# Variants of a minibinder against a Desulfovibrionaceae coiled-coil protein

The starting design is a 79-residue minibinder whose two helices lie along a helical stretch of its target, a coiled-coil domain-containing protein from Desulfovibrionaceae.

Target: MTTTTFDSLGYVRKLEEAGFTRQQAEAQVEAMREQLEAQRTALQRELDKYDEASRRELATKGDVQDVRLEIEKVRAEVERVRAELKTDIEKVKYDLLKWQIGGWLALAAIMAKGFGWLGF

Starting design: SHPHLDGFSPEERRERLALEAKEERIHGPNLDMLRFMGRAAAGIVELARRTSPGNPARIEMAEELAALMMAQLTETVNL

The predicted pose of the binder on its target:
């Protein structure tokens, strides 16, 4: 990055050609240099503020995206648990059905024997 | 089992589809068992009608057993 250097000697000479004394020209050039340095410092401070605001905005967008990803991860986990619970419920139904069918077959066998269908 | 596929990564979609397929594999046998017992219940009633045509009490008992059995099994499948 190239900084423009204020040419104090050239400016003093121009002021002297315009009728200023050397002391007057040097005092005015020194005041101008001090003002330019103050303006450069103020501009740099403004640029630093803008850069900080941009970094803050980018970090905020990253945080929002991180939260959205976590929400999607939780949603996927809830769906997984729901599916696993449904599977477990079907397994319990299967076990219960086996016992219920066994009980009904026993009752049917008792009825069949009482009807004389079994020959014994 | 609803396919909201837009919000899931490919790996999450594959895992969800596998879980749904596992659920289907287990529910399918329960339905098959219910269907088989429905045919068996109808067979018991038909047997009672063929072997005891002059005995309505036996036919009614077989019909009642079949109805109660199927009602209980159907309720269990639908829990």
């Amino acid at each position: 990055m190239t900084t423009t250097t204020f040419d104090s000697l050239g400016y003093v000479r121009k002021l002297e050609e315009a009728g200023f004394t050397r002391q007057q020209a040097e005092a005015q050039v020194e005041a101008m240099r001090e003002q330019l340095e103050a303006q450069r410092t103020a501009l740099q401070r403004e640029l630093d503020k803008y850069d900080e605001a941009s970094r803050r905005e980018l970090a905020t967008k990253g945080d929002v995206q991180d939260v959205r990803l976590e929400i999607e991860k939780v949603r996927a986990e809830v769906e997984r648990v729901r599916a696993e619970l449904k599977t477990d419920i079907e397994k319990v139904k299967y076990d219960l059905l086996k016992w219920q069918i066994g009980g009904w077959l026993a009752l049917a066998a008792i009825m069949a024997k009482g009807f004389g269908w079994l020959g014994f | 089992s609803h396919p909201h596929l837009d919000g899931f990564s490919p790996e999450e979609r594959r895992e969800r589809l596998a879980l749904e397929a596992k659920e289907e594999r287990i529910h399918g046998p329960n339905l098959d068992m219910l269907r088989f017992m429905g045919r068996a219940a109808a067979g018991i009633v038909e047997l009672a009608r063929r072997t005891s045509p002059g005995n309505p009490a036996r036919i009614e008992m077989a019909e009642e057993l079949a109805a109660l059995m199927m009602a209980q099994l159907t309720e269990t499948v639908n829990l």

Binder helix 1 runs from the target's charged region around E79 and E90 to its hydrophobic end at W117. Helix 2 returns past target F115, W104 and L97. All structures and binding effects described here are computed, not measured. Changes always refer to the binder.

1. R58F+N78Q alters an arginine that lies against target F115 and hydrogen-bonds to its backbone, and an asparagine that grazes target K93. The pair is predicted to weaken binding greatly. No reliable pose emerges, so the cause is uncertain, though a rigid ring may fit poorly at position 58. The starting design is kept.

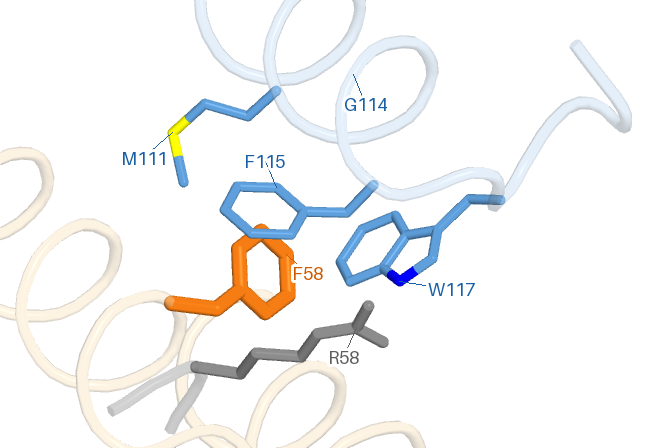
R58F beside target M111, F115 and W117, with the old side chain gray, the new one orange and target residues blue. Dashes in these pictures mark polar contacts in a single prediction; the text follows the consensus of the predictions, so the two can differ.

2. K22Q+M69Y replaces a lysine touching target T87, near the like charge of K91, and a methionine resting on target W104. All told, the variant is predicted to bind far more weakly and is dropped. Its placement is unresolved. Tyrosine may crowd the tryptophan, but either change could be responsible.

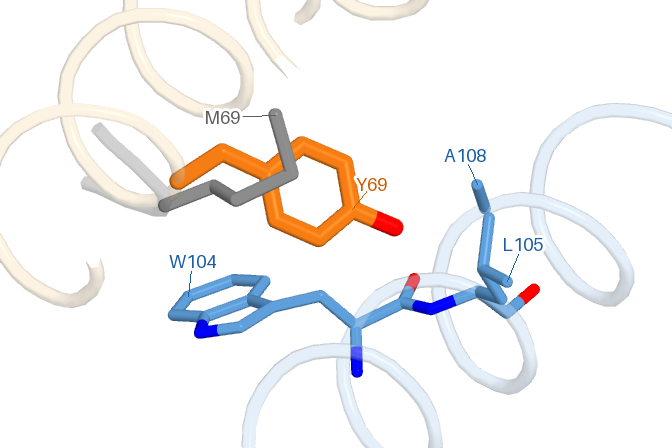
M69Y, overlaid on the earlier pose, with target W104, L105 and A108.

3. H27E+T76H changes a histidine hydrogen-bonded to target E90 and a threonine that touches target L96 and L97 and bonds to Q100. With this variant, the binder is expected to hold much more loosely, so the starting design stays. There is no dependable structure, but repulsion from E90 and crowding at position 76 are both plausible.

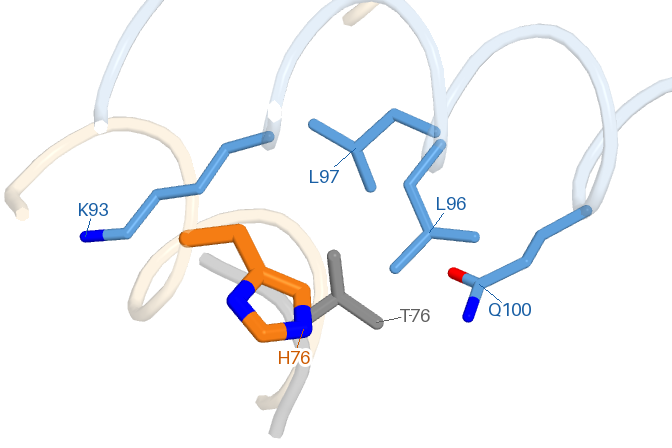
T76H, overlaid on the earlier pose, with target K93, L96, L97 and Q100.

4. R16I+L65F replaces an arginine salt-bridged to target E79 but close to R82, and a leucine against target W104, A108 and M111. Once the changes are made, the modelled interaction is strengthened. Binder I16 only brushes the target, while F65 keeps the leucine's partners and adds target L107. Fuller hydrophobic packing, relief of charge repulsion or both may contribute. This becomes the best design so far, and in its model helix 2 also meets the target's N-terminal region.

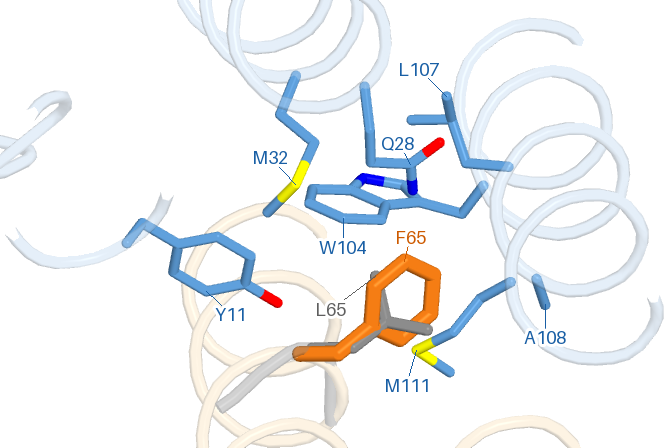
L65F, with the old binder overlaid on the new pose, among target W104, L107, A108 and M111.

5. F65E+M69H changes that phenylalanine and the nearby methionine, both in contact with target W104. The pair sharply weakens predicted binding and is discarded. No trustworthy pose results; polar side chains probably suit this hydrophobic patch poorly.

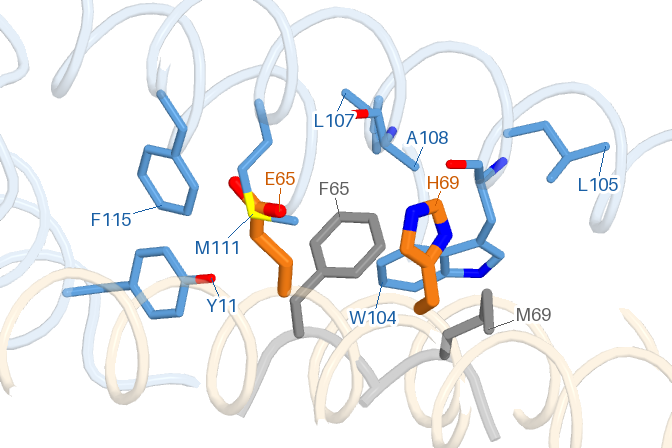
F65E+M69H, overlaid on the earlier pose, with target W104, L107, A108 and M111.

6. E15D+L79A shortens a glutamate salt-bridged to target R80 and the terminal leucine, which touches target L43. Overall, the variant is predicted to bind about as well and is not carried forward. Binder D15 and A79 only skim the target, suggesting that neither original contact is essential.

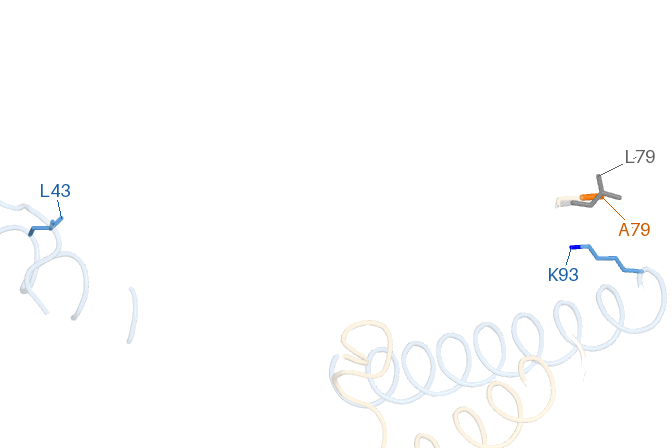
L79A with target L43 and K93.

7. N30F+E64W replaces an asparagine hydrogen-bonded to the side chain and backbone of target E90, and a glutamate that touches target Y11 and pairs with K14. With these changes, the binder is expected to bind far more loosely, and neither is kept. Binder F30 lies against target K93, Y94 and L97 but cannot hydrogen-bond, and binder H27 also loses E90. Disruption of this polar network is the likely cost.

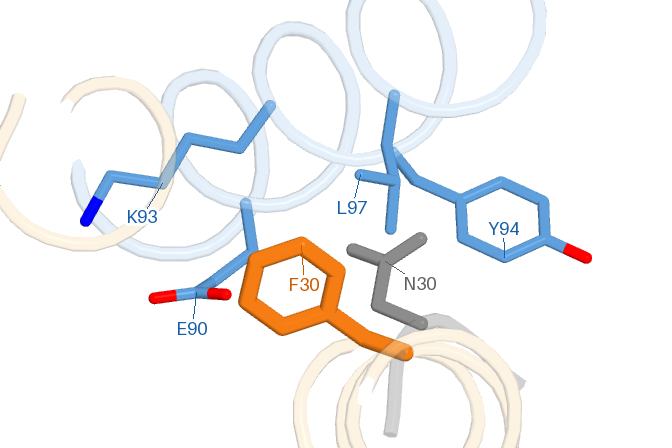
N30F with target E90, K93, Y94 and L97.

8. A57V+E60D alters an alanine against target E17 and A18 and a glutamate salt-bridged to target K14. Once the changes are made, the computed interaction is essentially preserved, and the best design so far stands. Neither new residue keeps a steady target contact, so these N-terminal contacts probably contribute little.

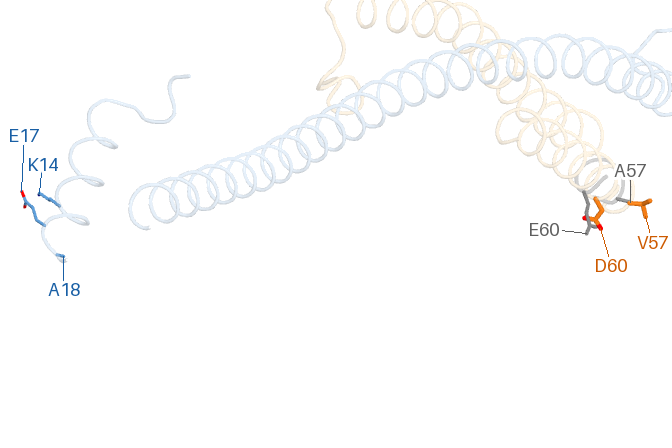
A57V+E60D with target K14, E17 and A18.

9. E12I+F65D replaces a glutamate that grazes target A76 and the phenylalanine covering target W104, L107, A108 and M111. The pair is predicted to weaken binding severely and is set aside. The variant cannot be placed reliably. As in trial 5, burying a carboxylate at position 65 is a likely penalty, though neither trial isolates it.

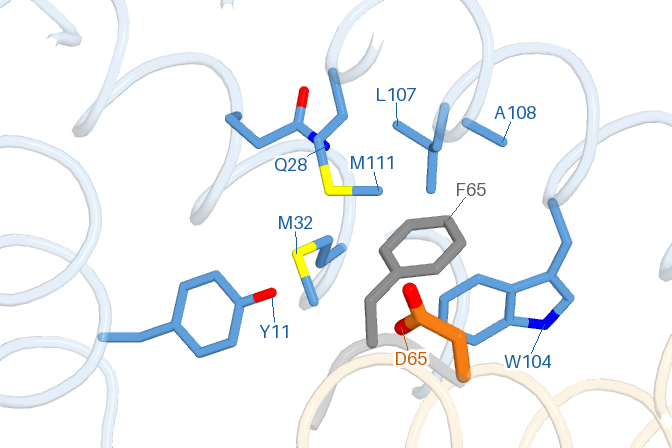
F65D, overlaid on the earlier pose, with target W104, L107, A108 and M111.

10. Q72R+L73A changes a glutamine hydrogen-bonded to target W104 and the Q35 backbone, and a leucine nestled against target L97, Q100 and I101. All told, the variant is predicted to bind much more weakly and is dropped. Binder R72 retains only target L36, and A73 scarcely reaches the surface. Lost hydrogen bonds and a hydrophobic cavity may both matter.

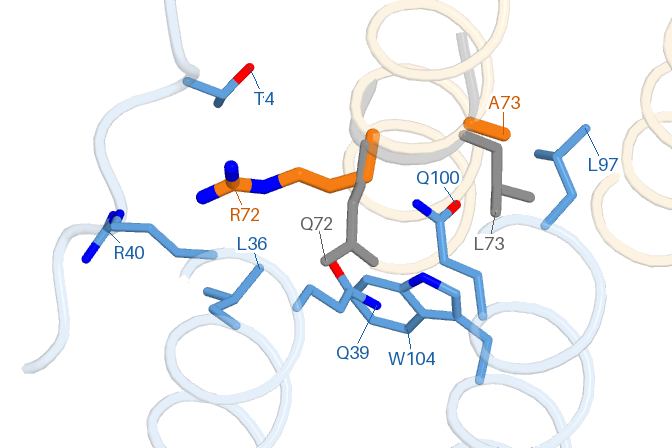
Q72R+L73A with target L36, L97, Q100 and W104.

11. L47I+E64W alters a leucine on target W117 and the glutamate beside target Y11 and K14. With this variant, the binder is expected to bind much as before, and the changes are not retained. Binder I47 still touches W117, while W64 finds no steady partner. Tolerance of E64W here points to N30F as the main liability in trial 7.

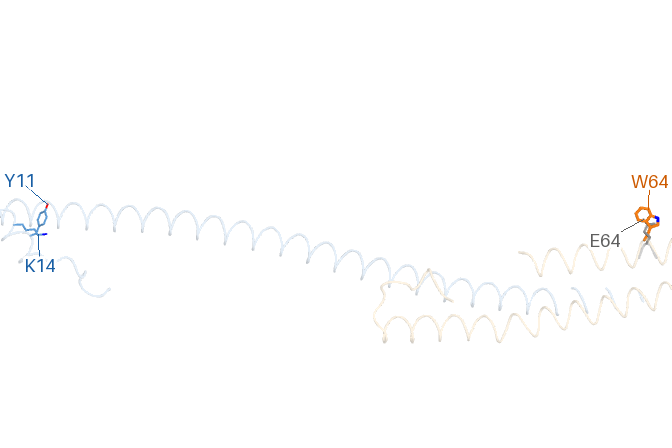
E64W with target Y11 and K14.

12. H27K+E64F replaces the histidine bonded to target E90 and the glutamate paired with target K14. Once both are made, the modelled interaction stays about level, leaving the best design so far in place. Binder K27 touches E90 without the hydrogen bond, and F64 makes no lasting contact. Lysine's positive charge may suit this acidic neighbor in a way that the glutamate of trial 3 would not.

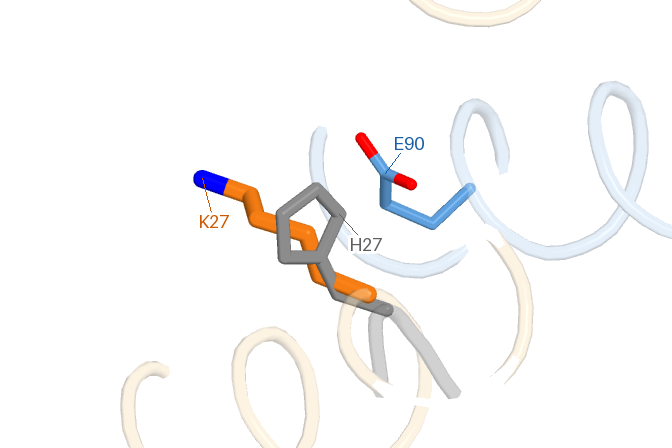
H27K with target E90.

13. E15G+E60P removes two helical glutamates, salt-bridged to target R80 and K14 respectively. The pair weakens predicted binding and is discarded. Neither replacement holds a target contact, and binder K22 and E23 slip off target T87. Since aspartate is tolerated at both positions, helix destabilization by glycine or proline is a likelier cause than the lost salt bridges.

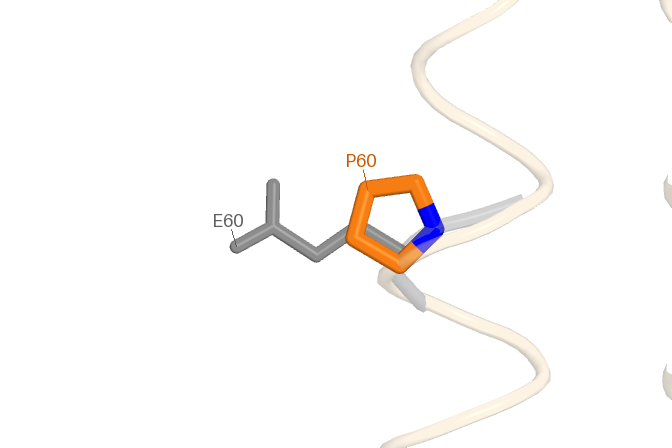
E60P, with the old binder overlaid on the new pose and no target residue near enough to draw.

14. M33L+Q72S changes a methionine against target Y94, L97 and I101 and the glutamine that touches target Q100 and bonds to W104. On balance, the variant is predicted to bind more weakly and is not kept. Binder L33 retains the same partners, whereas S72 loses Q100 and hydrogen-bonds to target Q39 instead of W104. Serine's shorter reach may be responsible, although M33L cannot be excluded.

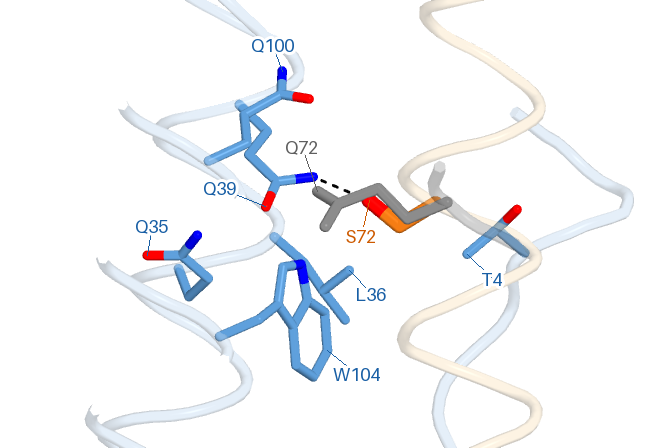
Q72S with target Q35, Q39, Q100 and W104.

15. R58V+M61W replaces the arginine bonded to the backbones of target A18 and F115, and a methionine touching target Y11, K14, L15 and F115. With these changes, the binder is expected to hold about as tightly, and the best design so far stands. Binder V58 meets target F115 and W117, and W61 meets M111 and F115. This packing may offset the lost hydrogen bonds, so losing arginine alone seems insufficient to explain trial 1.

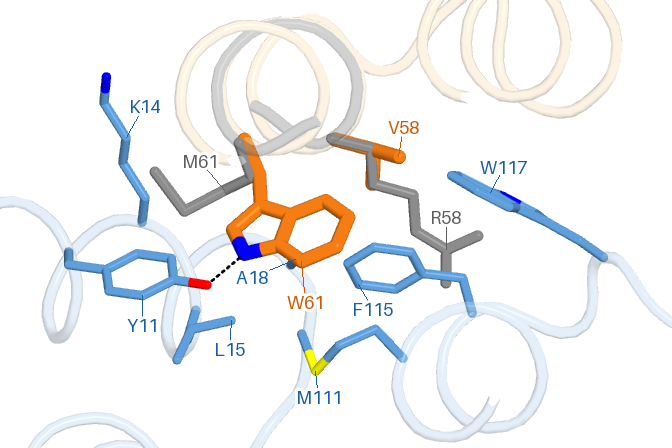
R58V+M61W with target Y11, A18, M111, F115 and W117.

16. P29K+T51K changes a helix 1 proline with no steady target contact and a threonine hydrogen-bonded to target W117. Once the changes are made, the predicted interaction is strengthened, and both are kept. Binder K29 now rests on target Y94, while K51 lies against W117 and binder S52 takes over the hydrogen bond. A more regular helix or lysine packing along the aromatic rings could explain the gain, but the two changes are not tested separately.

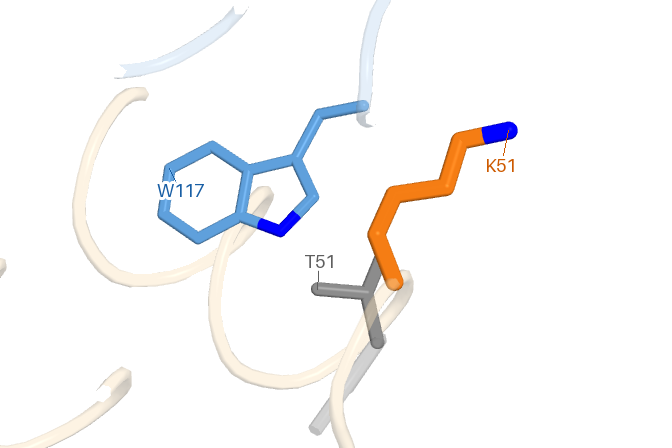
T51K with target W117.

The best design overall carries R16I+P29K+T51K+L65F and is predicted to bind far more strongly than the start.

Final design: SHPHLDGFSPEERREILALEAKEERIHGKNLDMLRFMGRAAAGIVELARRKSPGNPARIEMAEEFAALMMAQLTETVNL

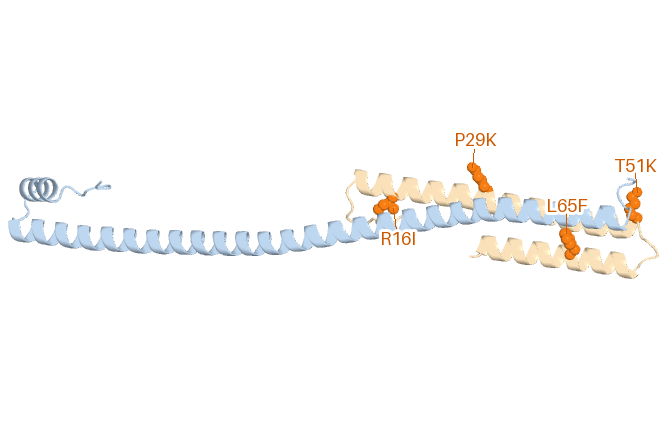
The final complex, with the target pale blue, the binder pale orange and side chains that differ from the start as orange spheres.

For this target, the predictions favor hydrophobic coverage from Y94 to W117: a large nonpolar residue such as phenylalanine at binder position 65, supported by M33, M69 and L73. They also favor hydrogen-bonding side chains of suitable reach, with binder N30 meeting target E90, Q72 meeting W104 and T76 meeting Q100. Histidine or lysine suits binder position 27, and the best design has isoleucine at 16 and lysines at 29 and 51. Binder positions 57, 64 and 79 appear permissive. Because all changes come in pairs, single-position preferences remain inferences, but the predictions disfavor acids at 27 and 65, a bulky ring at 30 or 69, shortened side chains at 72 and 73, and glycine or proline within the helices.